# Refining a minibinder against a phytase-like protein

The target is a phytase-like domain-containing protein from Candidatus Venteria ishoeyi. Its site consists of strands and neighbouring loops, faced by a 66-residue binder with two helices.

Target sequence: MSKLFHACSLLISLSLLNSVQAEILCTAIKPTQQKLCVIFSIMPDMATQQWFVESASGQSRSLPNMSAAMLQVSDIAIDEQGQWLAVLSVGEGHPILEVFALKSILQNSGKAQWEINPYPGWLSLEGWQAGILSLQTDRLLSGKVYDSSDWPEAETTQTYYLNPKTGKLSRK

Starting binder: SEQNETELMIAVEFFQKLIDKLKEKAEDDGDDEEIQELIEEAEEKKEALEEAIKRIREEQARRQRQ

All structures and outcomes here are computed, and none has been tested in the laboratory. Each step makes replacements in the template, the best design so far.

## Step 1: E2N, T6S, L38Y

Q: Binder Glu2 grazes target Gln59, Thr6 hydrogen-bonds to the target's Ser60 backbone, and Leu38 rests on target Met43. What do these replacements do?

A: They give a predicted gain and enter the template. All three positions keep their partners, so their contacts do not explain the improvement.

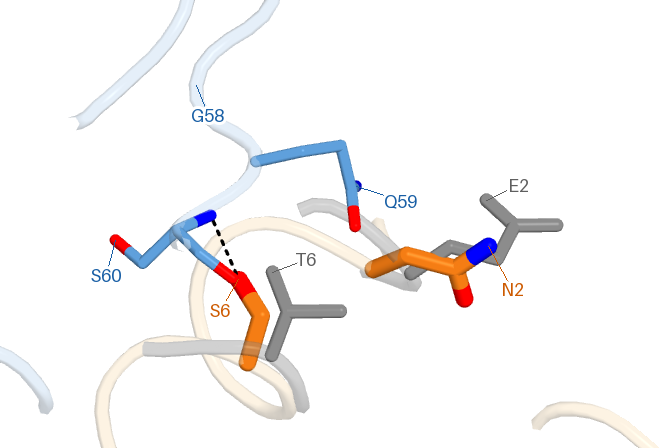
T6S and E2N near target Gln59 and Ser60, with old side chains gray, new ones orange and target residues blue. Throughout, dashed lines are the polar contacts of just the one model drawn; the text follows the consensus of the predictions, so the two can differ.

## Step 2: L8N, F14L, K17N

Q: Binder Leu8 has no steady partner, Phe14 nestles among target Ala22, Ile39, Phe40, Ser41, Thr48 and Gln50, and Lys17 hydrogen-bonds to target Gln50 and the Gln49 backbone. How do smaller residues fare?

A: The variant is a poorer predicted binder. Leu14 stays in the patch, but the binder shifts and Asn17 loses both hydrogen bonds, probably for lack of reach.

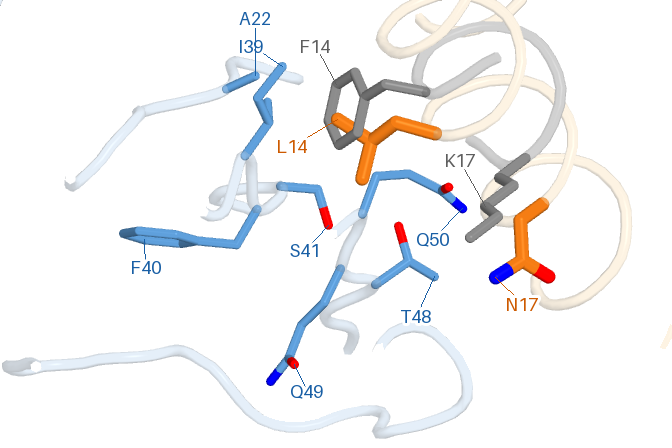
F14L and K17N beside target Ile39, Phe40, Gln49 and Gln50.

## Step 3: N2D, E13D, E41R

Q: Binder Asn2 brushes target Gln59, Glu13 hydrogen-bonds to target Ser62, and Glu41 skims target Ser19 and Val20. What follows from two aspartates and an arginine?

A: Binding is predicted to diminish. Asp13, one carbon shorter, loses the hydrogen bond, a plausible cost, while Asp2 and Arg41 make only glancing contacts.

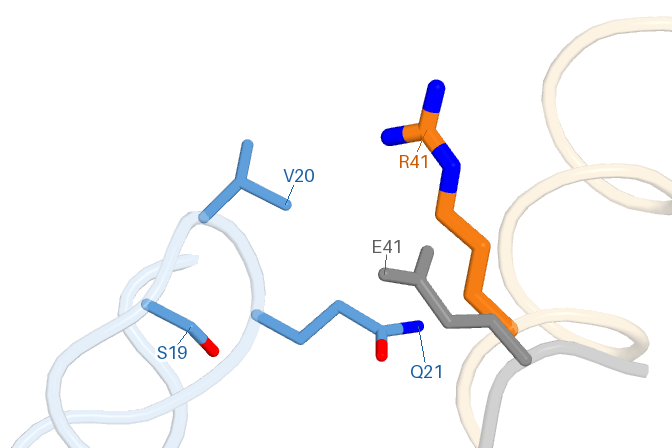
E41R near target Ser19, Val20 and Gln21.

## Step 4: L8R, E41M, A42L

Q: Binder Leu8 and Ala42 lack steady partners, and Glu41 only skims the target. Do these replacements matter?

A: The variant is about level by the score, and the template stays. Arg8 reaches target Leu11, while Met41 and Leu42 make little contact. Gains and losses elsewhere may cancel.

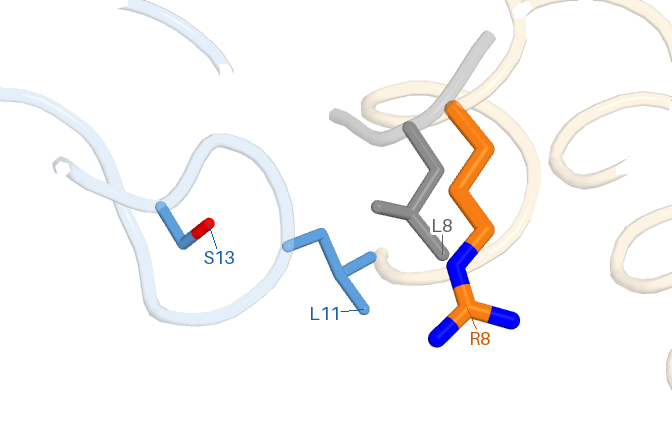
L8R near target Leu11 and Ser13.

## Step 5: A11G, K17A, L22V

Q: Binder Ala11 grazes target Ile39, Lys17 bonds to target Gln49 and Gln50, and Leu22 covers target Met43 and Met46. What does trimming them do?

A: It brings a predicted loss. Ala17 cannot make lysine's hydrogen bonds, Val22 keeps only target Met46, and Gly11 loses contact and may loosen the helix. Any of these could contribute.

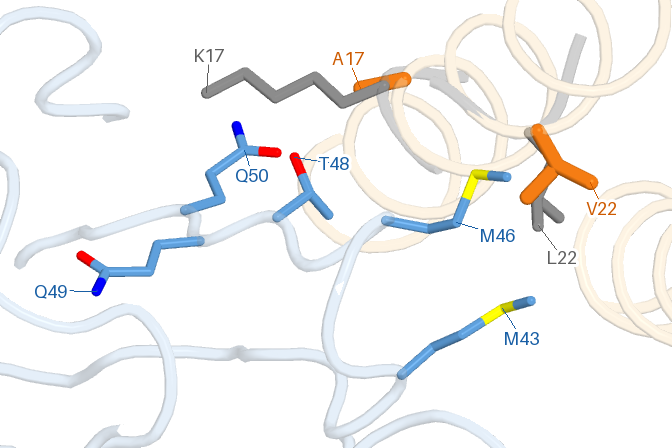
K17A and L22V with target Met43, Met46, Gln49 and Gln50.

## Step 6: Q3E, F14L, K45Q

Q: Binder Gln3 hydrogen-bonds to target Glu54, Phe14 occupies the patch around target Ile39, and Lys45 brushes target Leu16 and Ser19. How does this combination fare?

A: It is predicted to bind far more weakly. Leu14 holds the patch and Gln45 bonds to the target's Val20 backbone, but Glu3 loses contact, perhaps repelled by target Glu54.

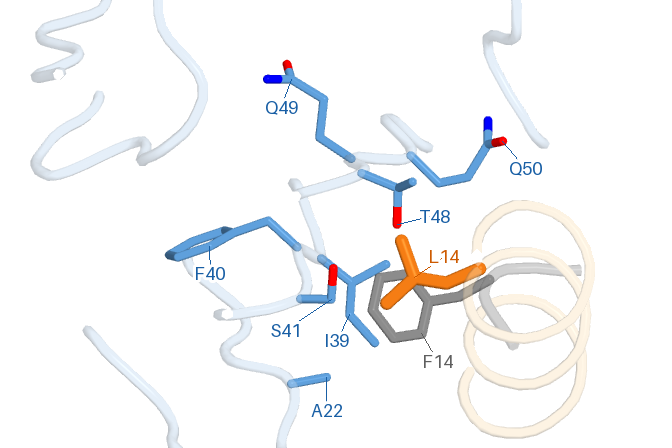
F14L among target Ile39, Phe40, Ser41 and Thr48.

## Step 7: E7R, F14L, K45Q

Q: Binder Glu7 lightly touches target Leu10 and Ser60. What if it becomes arginine, alongside the same replacements of Phe14 and Lys45?

A: This is a better predicted binder and becomes the template. The binder shifts, Arg7 forms a salt bridge with target Glu54 despite the target's nearby Lys35, and Gln45 bonds to the target's Gln21 backbone. Only positions 3 and 7 distinguish this variant from the previous one, suggesting that charge near Glu54 matters.

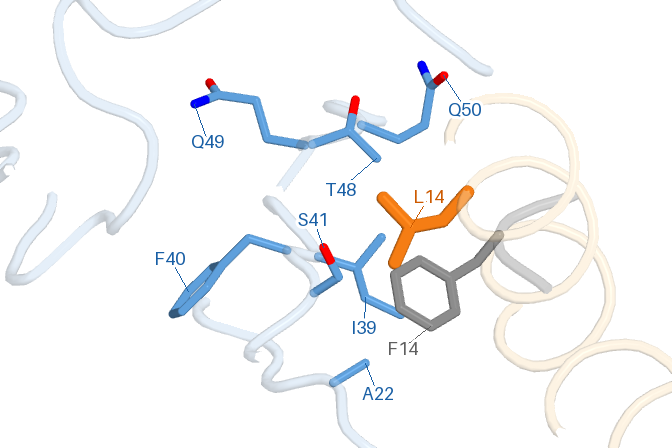
F14L with target Ile39, Phe40, Thr48 and Gln49.

## Step 8: Q3R, N4E, E51Q

Q: Binder Gln3 hydrogen-bonds to target Glu54, while Asn4 and Glu51 have no steady partners. What does rearranging charge here do?

A: Predicted binding is essentially unchanged, and the template stays. Arg3 makes a salt bridge with target Glu54, but binder Lys17 and Lys21 lose contacts with target Thr48. A second bridge to the same carboxylate may add little.

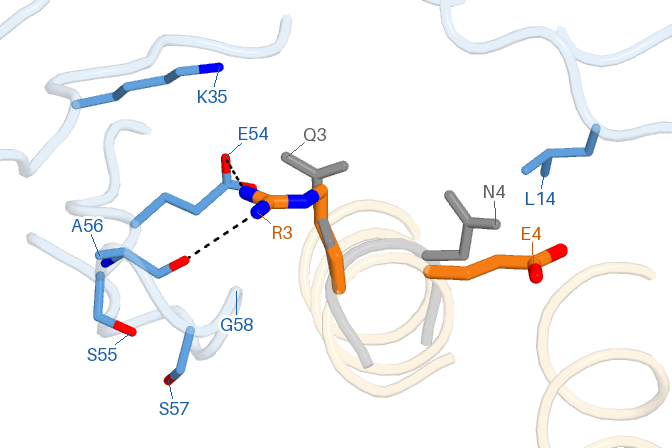
Q3R and N4E near target Glu54, Ala56 and Gly58.

## Step 9: L22D, K25R, E41K

Q: Binder Leu22 and Lys25 lean on target Met46, while Glu41 touches target Met43 and bonds to target Gln21. How are these charged replacements received?

A: The predicted loss is large. The binder cannot be placed reliably, so its contacts are unknown. Aspartate beside a greasy methionine is one suspect, and the charge reversal at 41 another.

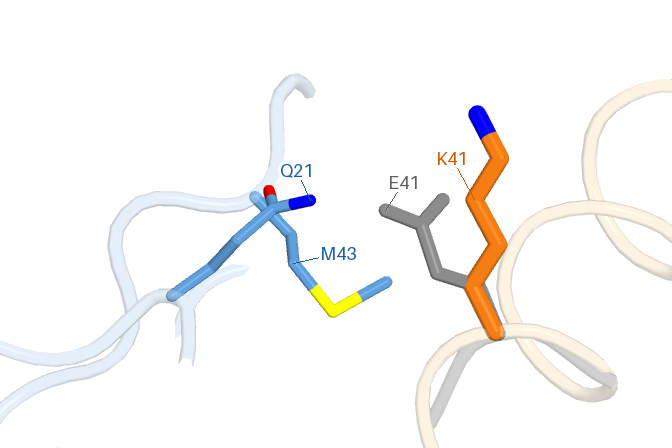
E41K near target Gln21 and Met43, with the variant overlaid on the template's pose.

## Step 10: E13H, Y38N, Q45I

Q: Binder Glu13 bonds to target Ser62, Tyr38 skims the target's Met43 loop, and Gln45 meets target Val20 and the Gln21 backbone. What happens when all three change?

A: The variant is far inferior by the score. The binder shifts, His13 lies against target Gln50, and Asn38 loses contact. Ile45 keeps target Val20, but its side chain cannot hydrogen-bond. The lost bonds at 13 and 45 probably contribute.

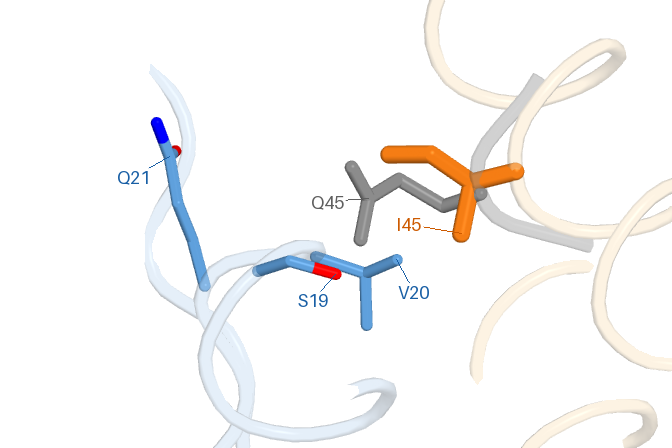
Q45I beside target Ser19, Val20 and Gln21.

## Step 11: I10M, L14E, E41Q

Q: Binder Ile10 sits on target Phe52 and Ser60, Leu14 on the patch around target Ile39, and Glu41 against target Gln21 and Met43. What do methionine, glutamate and glutamine bring?

A: They are predicted to diminish binding sharply, and no trustworthy arrangement emerges. Burying Glu14's charge against hydrophobic residues is a likely cause, though it is not tested alone.

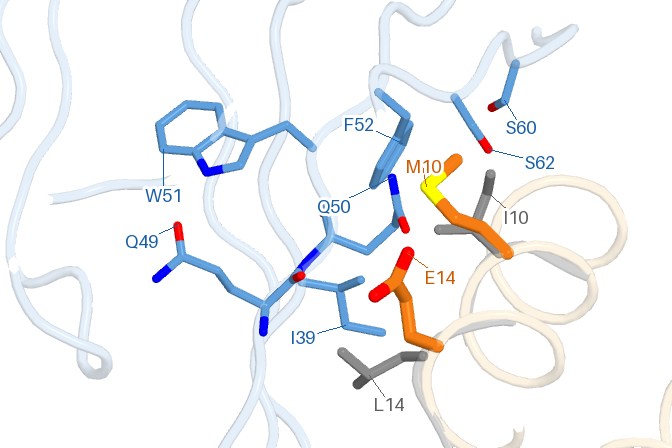
L14E and I10M near target Ile39, Gln50 and Phe52, with the variant overlaid on the template's pose.

## Step 12: F15Y, Y38V, E41Q

Q: Binder Phe15 contacts target Val20 and Ala22, Tyr38 skims the target's Met43 loop, and Glu41 bonds to target Gln21. Which way does this step go?

A: The variant is a poorer predicted binder. Tyr15 bonds to the target's Val20 backbone, Val38 meets target Met43, and Gln41 bonds to target Ser19. However, the binder shifts and its Gln45 loses the backbone bond, which may outweigh these additions.

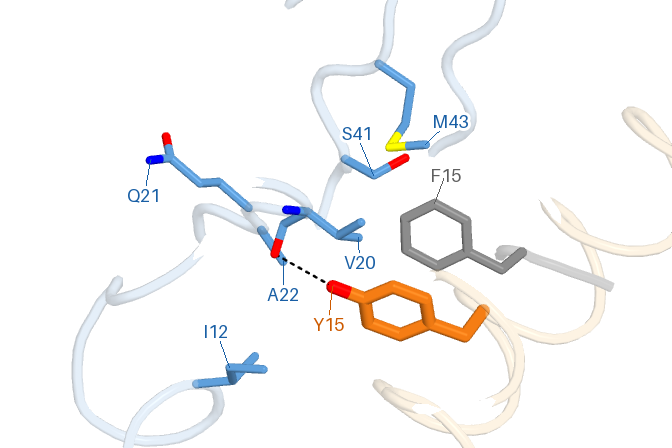
F15Y near target Val20, Gln21 and Ala22.

## Step 13: K25R, E37Q, L49A

Q: Binder Lys25 rests on target Met46, Glu37 has no steady partner, and Leu49 touches target Val20. What comes of replacing them?

A: The variant is predicted to bind more tightly and becomes the template. Arg25 and Gln37 make no lasting contact, and Ala49 only grazes target Val20. Binder Gln45 gains target Met43, but the contacts offer no clear explanation.

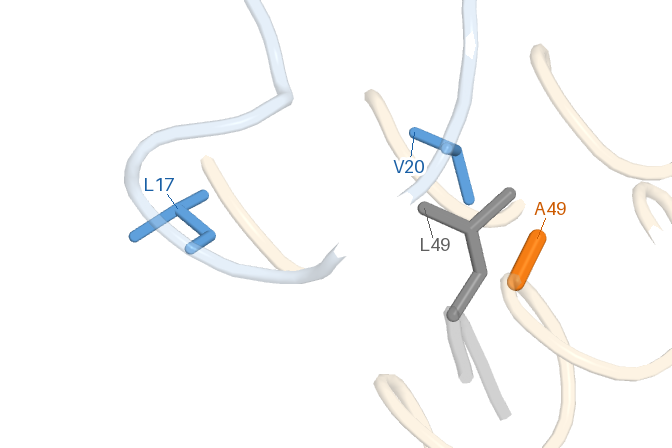
L49A near target Leu17 and Val20.

## Step 14: S1I, R7H, L14I

Q: Binder Ser1 lacks a steady partner, Arg7 pairs with target Glu54, and Leu14 fills the patch around target Phe40. How do two isoleucines and a histidine compare?

A: They give a large predicted loss. Ile1 reaches target Gln59, His7 trades the salt bridge for a hydrogen bond, and Ile14 loses target Phe40 as the binder shifts. Histidine's weaker charge and isoleucine's different branching may both fit poorly.

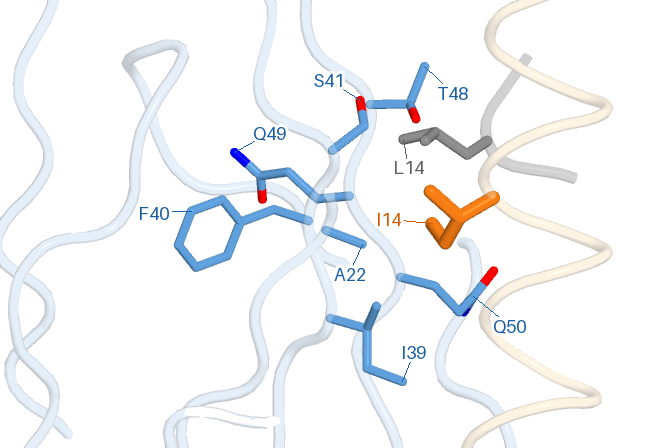
L14I among target Ile39, Phe40, Ser41 and Thr48.

## Step 15: I10V, L14F, K17N

Q: Binder Ile10 spans target Gln50, Phe52, Ser60 and Ser62, while Leu14 fills its patch and Lys17 bonds to target Gln49 and Gln50. What if phenylalanine returns between two shorter neighbours?

A: The variant is a much poorer predicted binder. Phe14 regains its original partners, but the binder shifts, Val10 keeps only target Phe52, and Asn17 again loses the hydrogen bonds. The shortened residues seem the likelier causes.

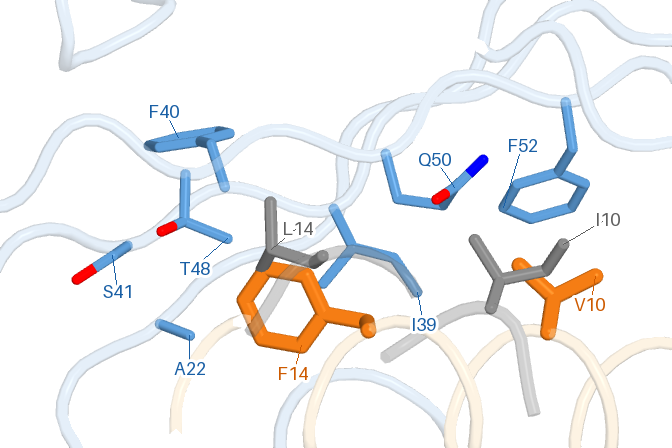
L14F and I10V with target Ile39, Phe40, Gln50 and Phe52.

## Step 16: R7A, A42G, A48E

Q: Binder Arg7 lies on target Ile24 and pairs with target Glu54, Ala42 brushes target Met43, and Ala48 skims target Ser19 and Val20. What do these replacements yield?

A: The result is far inferior by the score. Glu48 bonds to target Ser19, but Ala7 and Gly42 lose contact. The missing salt bridge probably matters, and glycine may also destabilize the second helix.

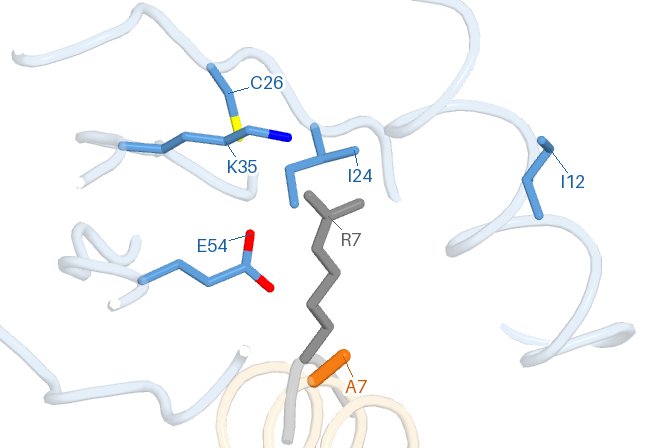
R7A near target Ile24, Lys35 and Glu54.

## Step 17: Y38R, A42L, A52N

Q: Binder Tyr38 now rests on target Met46, Ala42 brushes target Met43, and Ala52 has no steady partner. How do arginine, leucine and asparagine fare?

A: The variant is predicted to bind far more weakly. Arg38 forms a salt bridge with target Asp45 and joins Leu42 on target Met43, while Asn52 grazes target Leu16 and Leu17. Binder Ile10 and Leu14 lose some packing, but the contacts hardly explain so large a drop.

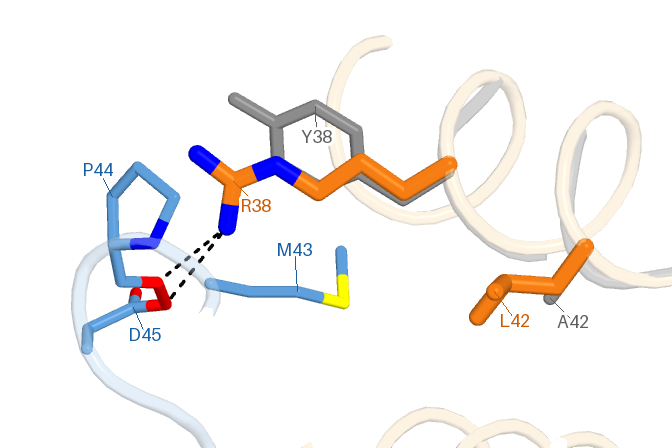
Y38R and A42L near target Met43, Pro44 and Asp45, with the old binder overlaid on the new pose.

## What this target wants

The best design comes from step 13 and carries E2N, T6S, E7R, F14L, K25R, E37Q, L38Y, K45Q and L49A. It is a far better predicted binder than the start, with a confidently modelled interface.

Final binder: SNQNESRLMIAVELFQKLIDKLKERAEDDGDDEEIQQYIEEAEEQKEAAEEAIKRIREEQARRQRQ

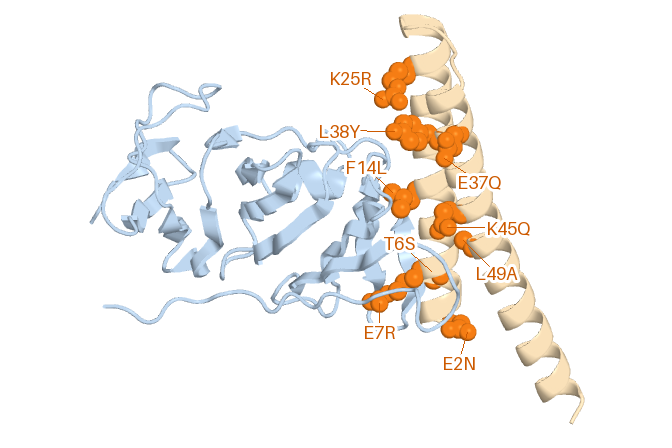
The final complex, with the target pale blue, the binder pale orange and side chains that differ from the start as orange spheres.

The predictions favor a first helix with a hydrophobic centre: Ile10 on target Phe52, Leu14 on target Ile39 and Phe40, Phe15 on target Ala22 and Met43, and Leu18 on target Met46 and Thr48. Long polar side chains surround it, with Gln3 and Arg7 reaching target Glu54, Glu13 reaching target Ser62, and Lys17 reaching target Gln49 and Gln50. On the second helix, they favor Gln45 bonded to the target's Gln21 backbone, with Tyr38 and Glu41 against the target's methionine-bearing loop.

Because replacements come in groups, their individual effects remain inferences. The predictions generally disfavor acidic residues at binder positions 3, 14 and 22, shorter side chains at 7, 10, 13 and 17, and glycine within the helices. They also favor keeping the central contacts intact over adding new ones at the rim.